Substitutions in a nanobody against a bacterial cupin domain

The surface this nanobody covered was a largely hydrophobic stretch of strands, edged by loops and a few charged side chains, on a bacterial cupin type-2 domain-containing protein. Nothing here was measured: all structures and outcomes were computed.

Target: MEPFIVTLEPATVKASKTSVHDGEEFIFVLEGEMEVILGNHTDVLYPGDSIYYDSNIPHRVQCHQDKMTRILAVLYTSNI

Starting nanobody: EVQLVESGGGLVQAGGSLRLSCVASGIILKNSVLAWYRQPPGNERDWVATIVKDEPFYADSVKGRFTVSRDNAKNTLYLQMNSLEPEDTATYYCWDLNNDIWGQGTLVTVSS

A model of the two together, with the target as the first chain:
Amino acid sequence: MEPFIVTLEPATVKASKTSVHDGEEFIFVLEGEMEVILGNHTDVLYPGDSIYYDSNIPHRVQCHQDKMTRILAVLYTSNI
Amino acid sequence: EVQLVESGGGLVQAGGSLRLSCVASGIILKNSVLAWYRQPPGNERDWVATIVKDEPFYADSVKGRFTVSRDNAKNTLYLQMNSLEPEDTATYYCWDLNNDIWGQGTLVTVSS
């Protein structure tokens, strides 16, 4: 398992899609503001906030209010 | 055994400086994402800074005053704290995200 940085930009918000898959995800906000949609719940995370969830829950992440956002992501799968 | 040990805390007057160290044993920090957190007395643990490879990120409350860095040869994470304010009083913890290991903390007290 290796952490990686993802950049979320306003241009990608319309193209973002709800994901469902096996495993778990950890996300830590480094810069900007991240909107996370988990099932029917929507939350906004700020730098220093993190979230950990079961990827079987329908989920989508995107920048909030057109702010370029950088996050640290770790993906866990049931496979090695 | 894997361990993170913080040091460098102490009592300092407002406007002063301290440098915190976090020394790892049993693991190599070079490839880890490392962070500093702090817990003010009676409050929850707050994020201070994270370093990803060599790129630092800071909470707004410490930008311009604190600098996070690492010395891979010494297997050590640093936090240089300048222009300290009484609101910086807290126990400071280092965290290795890759190994999910916390240090035991070092107390910083900033007097007015």
């Amino acid at each position: 398992m290796e952490p990686f940085i993802v950049t979320l930009e306003p241009a990608t918000v319309k193209a973002s899609k709800t994901s469902v898959h096996d495993g778990e995800e950890f996300i830590f906000v480094l810069e900007g503001e991240m909107e996370v949609i988990l099932g029917n719940h929507t939350d906004v995370l700020y730098p220093g906030d993190s979230i950990y969830y079961d990827s079987n829950i329908p989920h989508r992440v995107q920048c909030h209010q057109d702010k370029m956002t950088r996050i640290l992501a770790v993906l866990y799968t049931s496979n090695i | 055994e894997v361990q993170l040990v913080e040091s460098g805390g102490g009592l300092v007057q407002a406007g002063g400086s301290l440098r915190l160290s976090c020394v790892a044993s049993g693991i190599i920090l070079k490839n880890s994402v490392l962070a500093w957190y702090r817990q003010p007395p009676g409050n929850e643990r707050d994020w201070v800074a994270t370093i990803v490879k060599d790129e630092p990120f800071y909470a707004d409350s410490v930008k311009g005053r604190f600098t996070v860095s690492r010395d891979n040869a010494k297997n050590t994470l640093y936090l240089q704290m300048n222009s300290l304010e009484p609101e910086d009083t807290a126990t400071y913890y280092c965290w290795d995200l890759n190994n999910d290991i916390w240090g035991q903390g070092t107390l910083v007290t900033v007097s007015s």

Numbering runs sequentially along each chain and follows no antibody scheme. Every mutant carried two binder substitutions and was compared with the current lead, initially the starting nanobody.

1. T50L and N98I replaced CDR2 Thr50, which touched target Leu30, and CDR3 Asn98, which touched target Pro3. The predicted affinity exceeded that of the starting design, and both were kept. Leu50 reached target Phe28 as well as Leu30, and Ile98 stayed on Pro3, although binder Leu97 left it. Swapping polar for hydrophobic side chains probably suited this greasy surface.

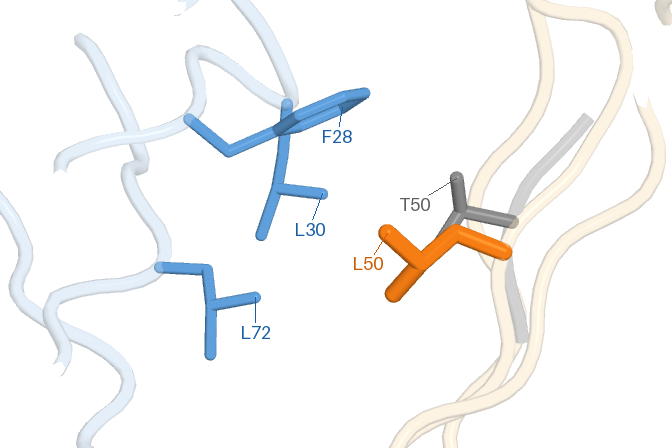
T50L near target Phe28, Leu30 and Leu72, with the old side chain gray, the new one orange and target residues blue. Each close-up shows one of several predicted models, with close polar atoms joined by dashes; the text goes by what most predictions agree on, which may be fewer bonds.

2. L50F and F57W enlarged two CDR2 residues: Leu50, on target Phe28 and Leu30, and Phe57, on target Ile5, Leu30, Glu31 and Arg70. With these installed, the binder was predicted to be inferior. Phe50 traded Leu30 for Leu72, Trp57 lost Glu31, and the salt bridge from binder Glu55 to Arg70 broke. The bigger rings may have crowded their neighbors.

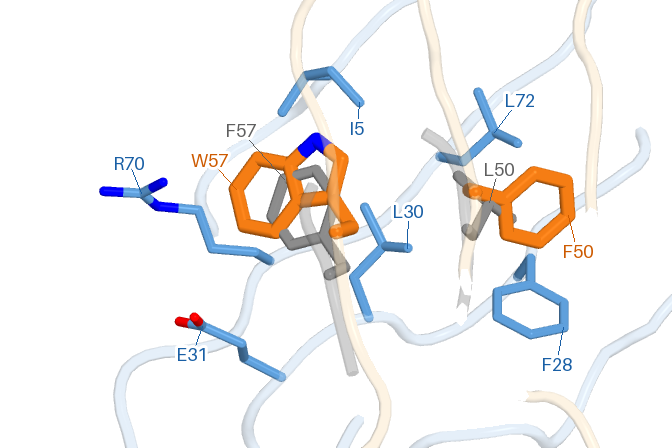
F57W and L50F with target Ile5, Phe28, Leu30, Glu31, Arg70 and Leu72.

3. K53T changed CDR2 Lys53, which grazed target Pro3, and L97F changed CDR3 Leu97, which rested on target Phe26. In silico, affinity declined relative to the current lead. Thr53 made no lasting contact, while Phe97 added target Leu72 and Val74. The contacts did not explain the decline.

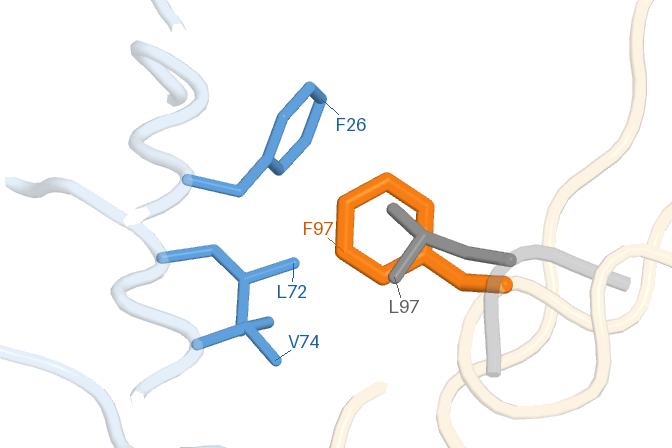
L97F with target Phe26, Leu72 and Val74.

4. V33L lengthened CDR1 Val33, which met target Pro3 and Leu72, and K53W replaced Lys53 at the edge of Pro3. The computed affinity trailed that of the current lead. Leu33 kept only Leu72, while Trp53 covered Pro3 and target Ile5. The added bulk may have spoiled a snug fit around Pro3.

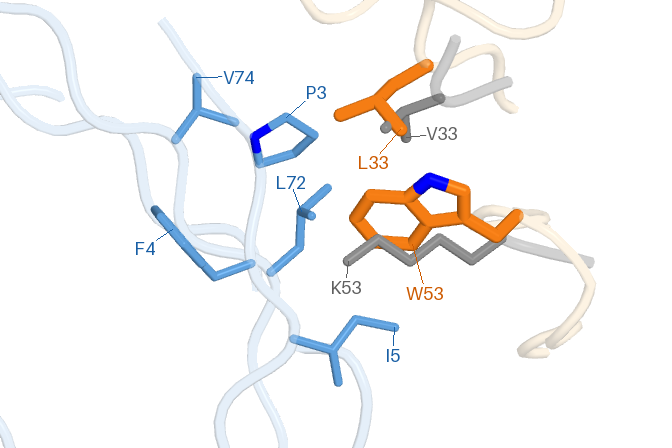
V33L and K53W near target Pro3, Ile5 and Leu72.

5. F57Y added a hydroxyl to the ring against target Ile5, Leu30, Glu31 and Arg70, and L97F replaced the leucine on target Phe26. The mutant was predicted to be a far inferior binder, with no reliable placement on the target. L97F had still docked in mutant 3, so suspicion fell on the hydroxyl or the combination.

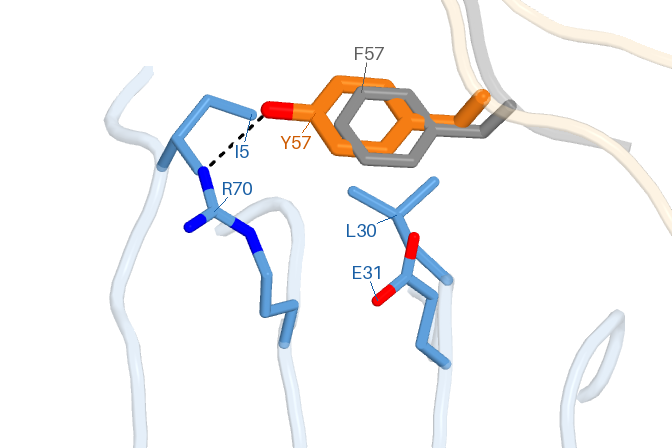
F57Y with target Ile5, Leu30, Glu31 and Arg70.

6. V52Y replaced CDR2 Val52, which touched target Ile5, and K53Q replaced the lysine brushing target Pro3. Modelled affinity improved over the current lead, and both were carried forward. Tyr52 lay against Pro3, Ile5 and target Leu72 and hydrogen-bonded to the Pro3 backbone. Gln53 had no stable contact, making the tyrosine the likelier, though unproven, contributor.

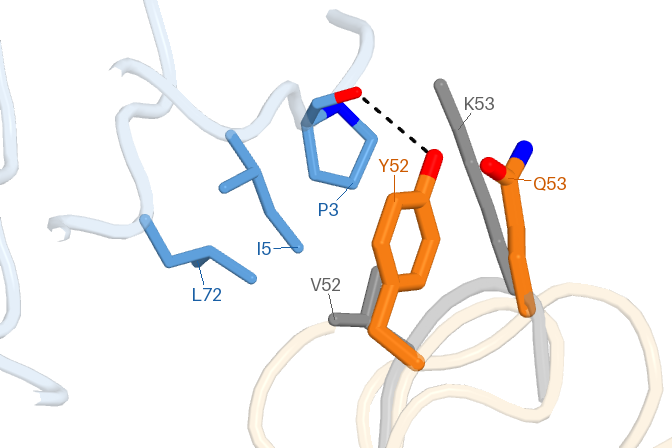
V52Y and K53Q with target Pro3, Ile5 and Leu72.

7. L29V in CDR1 and P56T in CDR2 changed residues with no persistent target contact. The predicted affinity exceeded that of the current lead, so both stayed. Neither new residue engaged the target, but binder Glu55 now touched target Ile5. Removing the neighboring proline may have let CDR2 settle differently.

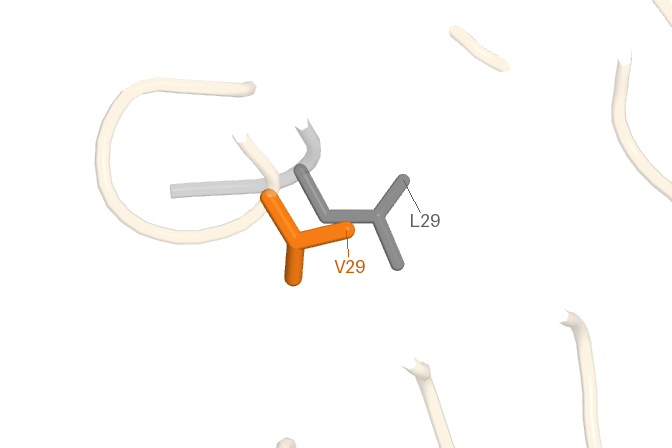
L29V, with no target residue close enough to draw.

8. F57K put a charge in place of the ring spanning target Ile5, Leu30, Glu31 and Arg70, and L97F replaced Leu97, by now on target Phe26, Phe28 and Leu72. Much weaker binding was predicted, and no dependable complex emerged. Lysine probably covered Ile5 and Leu30 poorly and may have repelled Arg70.

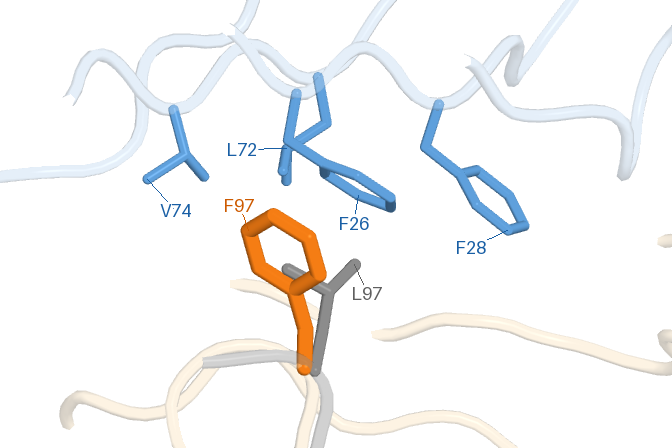
L97F, overlaid on the earlier pose, with target Phe26, Phe28, Leu72 and Val74.

9. Y52Q removed the tyrosine on target Pro3, Ile5 and Leu72, and E55R reversed the charge of CDR2 Glu55, which touched Ile5 and paired with target Arg70. In silico, affinity declined sharply, and the binding mode became uncertain. Losing the ring and setting arginine against arginine were both plausible causes.

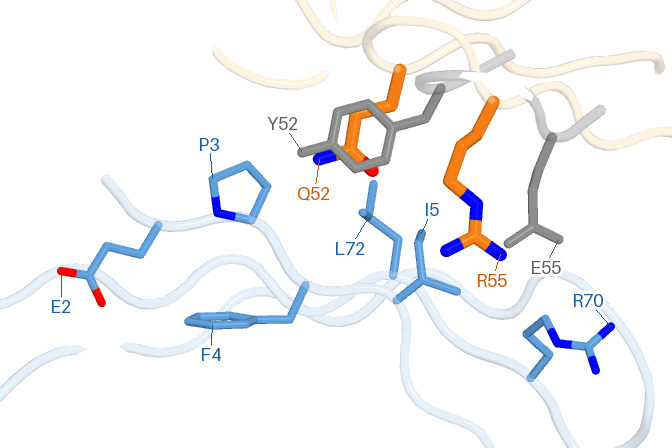
Y52Q and E55R near target Pro3, Ile5, Arg70 and Leu72.

10. F57I replaced the ring beside target Ile5, Leu30, Glu31 and Arg70, and L97R replaced the leucine on target Phe26, Phe28 and Leu72. The computed affinity fell well behind that of the current lead, with no trustworthy pose. Isoleucine may have lacked the reach, while arginine brought charge to a nonpolar patch.

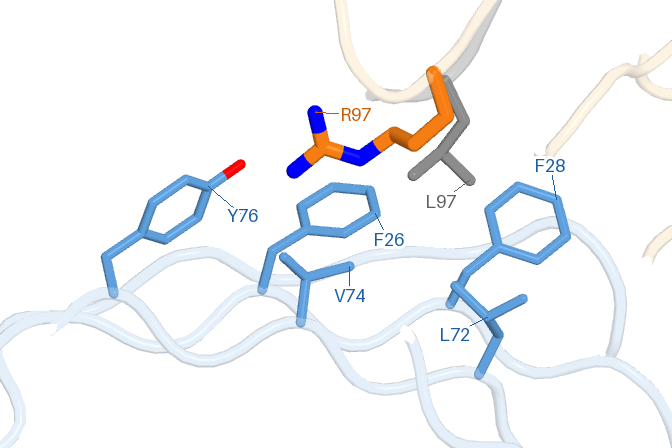
L97R, overlaid on the earlier pose, near target Phe26, Phe28 and Leu72.

11. L50I moved the branch point of the leucine on target Phe28 and Leu30, and Y52H replaced the tyrosine on target Pro3, Ile5 and Leu72. The binder was predicted to be markedly inferior. Ile50 only brushed Leu30, and His52 kept its three neighbors but lost the backbone hydrogen bond. Shape and reach apparently mattered beyond general chemical similarity.

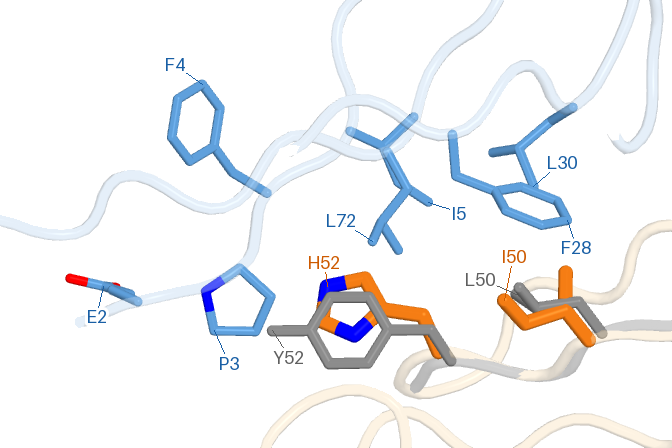
Y52H and L50I near target Pro3, Ile5, Phe28, Leu30 and Leu72.

12. Y52V reverted the tyrosine bonded to target Pro3, and L97I altered the leucine on target Phe26, Phe28 and Leu72. Modelled affinity declined relative to the current lead. Val52 touched only target Ile5, Ile97 touched only Phe26, and binder Ile98 left Pro3. Thinner packing probably accounted for the drop.

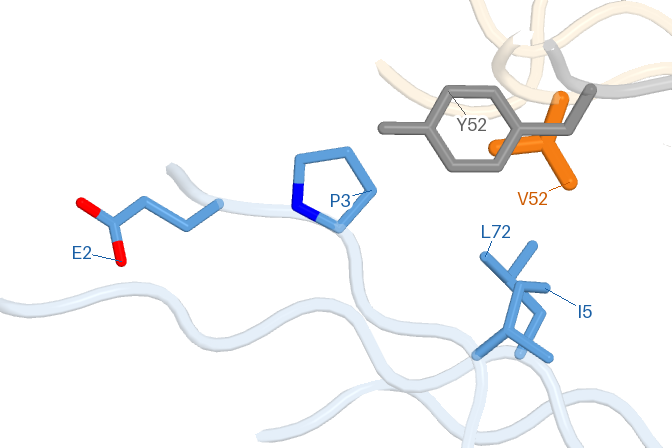
Y52V with target Glu2, Pro3, Ile5 and Leu72.

13. S32A changed CDR1 Ser32, which had no regular target contact, and W95V shrank CDR3 Trp95, which touched target Phe28. The predicted affinity exceeded that of the current lead, and both were adopted. Neither new residue held a contact, but binder Ile98 gained target Phe26 while binder Leu97 lost target Leu72. Less bulk may have let CDR3 reseat, though the contacts offered no clear explanation.

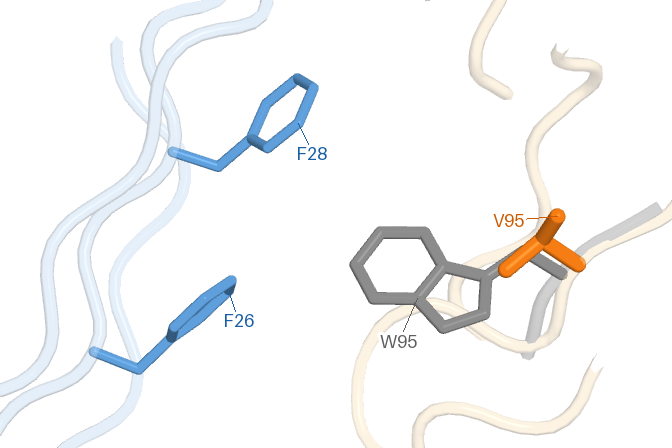
W95V with target Phe26 and Phe28.

14. F57D replaced the ring on target Ile5, Leu30, Glu31 and Arg70, and I98M replaced the isoleucine on target Phe26. A far poorer binder was predicted, and it could not be placed with confidence. A short carboxylate probably suited neither the hydrophobic residues nor Glu31, although methionine's share was unknown.

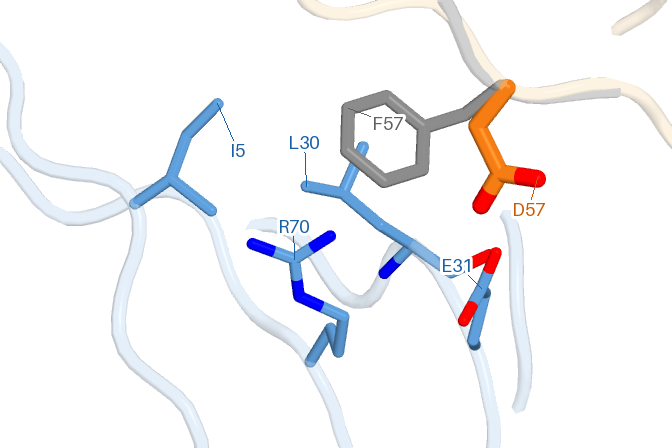
F57D, overlaid on the earlier pose, with target Ile5, Leu30, Glu31 and Arg70.

15. L50T and Y52V reverted the leucine on target Phe28 and Leu30 and the tyrosine on target Pro3, Ile5 and Leu72. In silico, affinity dropped steeply. Thr50 kept only Leu30 and Val52 only Ile5; binder Val33 lost Leu72, while binder Ile98 picked up target Met1. The shorter side chains likely left the center underfilled.

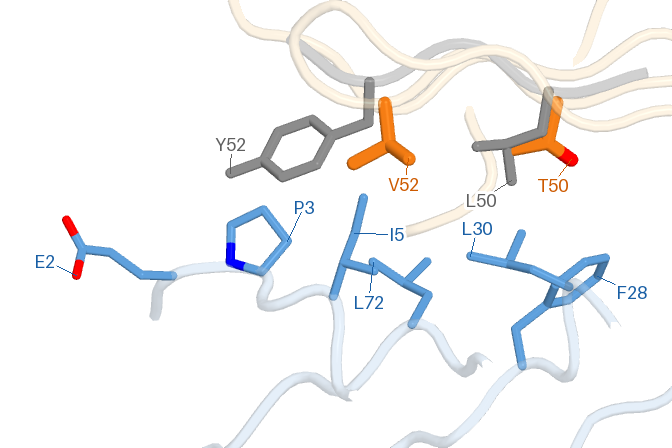
Y52V and L50T near target Pro3, Ile5, Phe28, Leu30 and Leu72.

16. Y52F deleted the hydroxyl from the tyrosine bonded to target Pro3, and E55F replaced the glutamate paired with target Arg70. The expected affinity trailed that of the current lead by a wide margin. The binder shifted: Phe52 met target Met1, Pro3, Leu72 and Val74, Phe55 touched target Ile5, and binder Val33 lost its contacts. A new hydrogen bond from binder Tyr37 to the target Gly48 backbone apparently could not replace the two polar anchors.

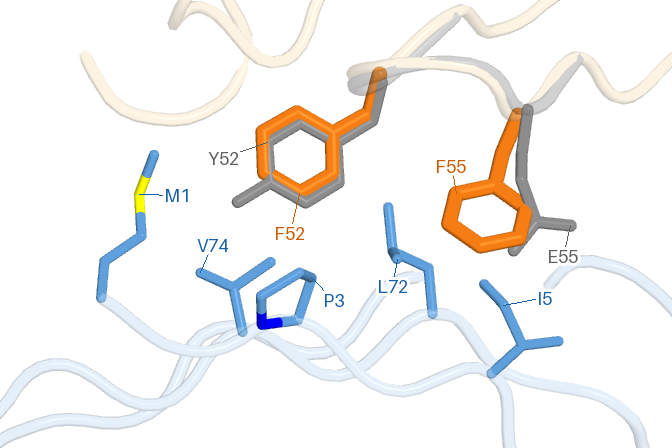
Y52F and E55F, with the old binder overlaid on the new pose, near target Met1, Pro3, Ile5, Leu72 and Val74.

17. L50F enlarged the leucine on target Phe28 and Leu30, and L97K replaced the leucine on target Phe26 and Phe28. The binder was predicted to be inferior. Phe50 added target Leu72, but Lys97 kept only Phe28, and binder Ile98 also left Phe26. Uncovering that ring may have outweighed any extra packing.

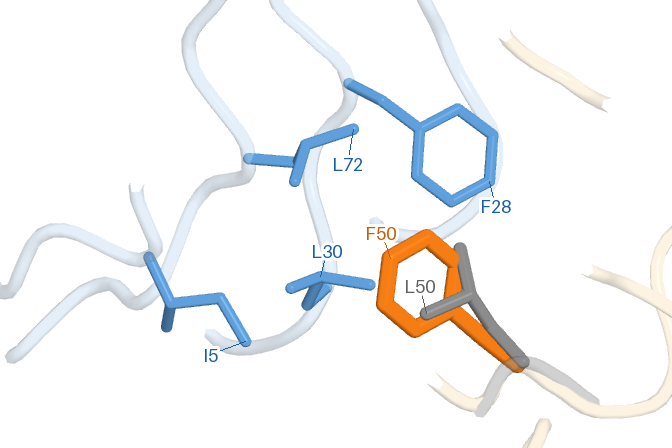
L50F with target Ile5, Phe28, Leu30 and Leu72.

18. V33W replaced the valine on target Pro3 and Leu72, and F57D replaced the ring on target Ile5, Leu30, Glu31 and Arg70. Modelled affinity declined heavily, with no convincing docked arrangement. The resemblance to mutant 14 implicated the aspartate, though tryptophan may also have been too large.

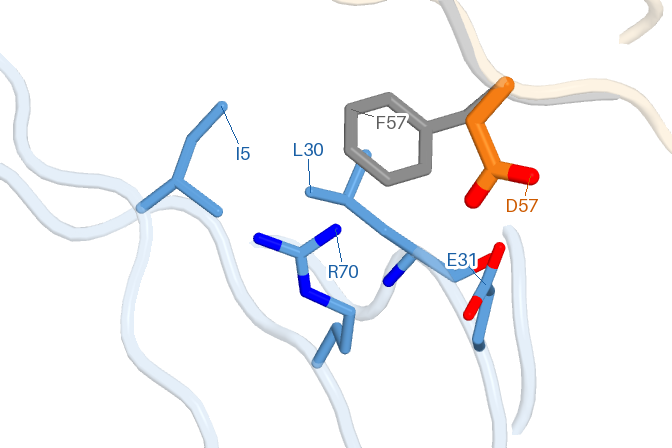
F57D, superposed on the earlier pose, beside target Ile5, Leu30, Glu31 and Arg70.

19. E55K reversed the charge facing target Arg70, and F57W enlarged the ring on target Ile5, Leu30, Glu31 and Arg70. The computed affinity lagged far behind that of the current lead. Lys55 held no contact, and Trp57 kept Ile5, Leu30 and Glu31, hydrogen-bonding to the last, but lost Arg70. The new bond seemingly did not compensate for releasing that arginine.

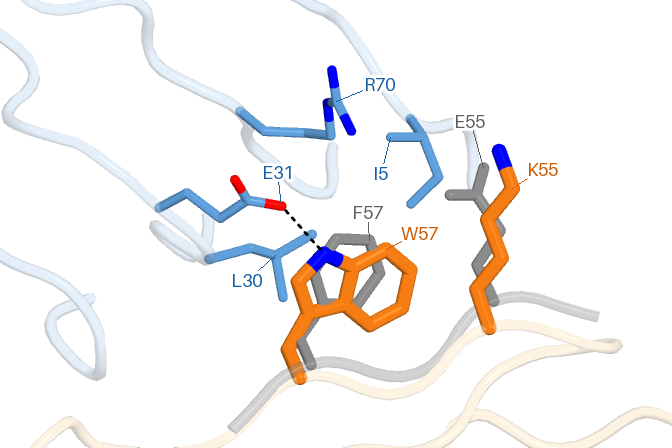
F57W and E55K with target Ile5, Leu30, Glu31 and Arg70.

Mutant 13 was the best overall, carrying L29V, S32A, T50L, V52Y, K53Q, P56T, W95V and N98I. It was predicted to bind far better than the starting nanobody, with a confidently modelled interface.

Final nanobody: EVQLVESGGGLVQAGGSLRLSCVASGIIVKNAVLAWYRQPPGNERDWVALIYQDETFYADSVKGRFTVSRDNAKNTLYLQMNSLEPEDTATYYCVDLINDIWGQGTLVTVSS

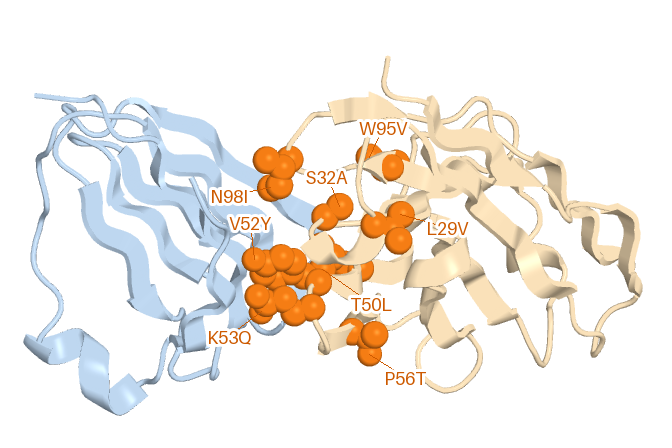
The final complex, with the target pale blue, the binder pale orange and side chains that differ from the start as orange spheres.

Because substitutions came in pairs, preferences at single positions remained inferences. The predictions favored a closely fitted hydrophobic core: binder Leu50 on target Phe28 and Leu30, binder Phe57 across target Ile5, Leu30, Glu31 and Arg70, and a small binder Val33 on target Pro3 and Leu72. Binder Leu97 and Ile98 covered target Phe26, with Leu97 also reaching Phe28. Framework Trp47 met target Phe28, Pro47 and Gly48 but was never varied.

They also favored two polar anchors: binder Tyr52, combining ring packing with a hydrogen bond to the target Pro3 backbone, and binder Glu55, paired with target Arg70. On these predictions, the things to avoid were charge at binder positions 57 and 97, extra bulk at 33, 50 and 97, beta-branched residues at 50, and loss of either anchor. Every mutant that replaced binder Phe57, even with another aromatic, was predicted to bind less well.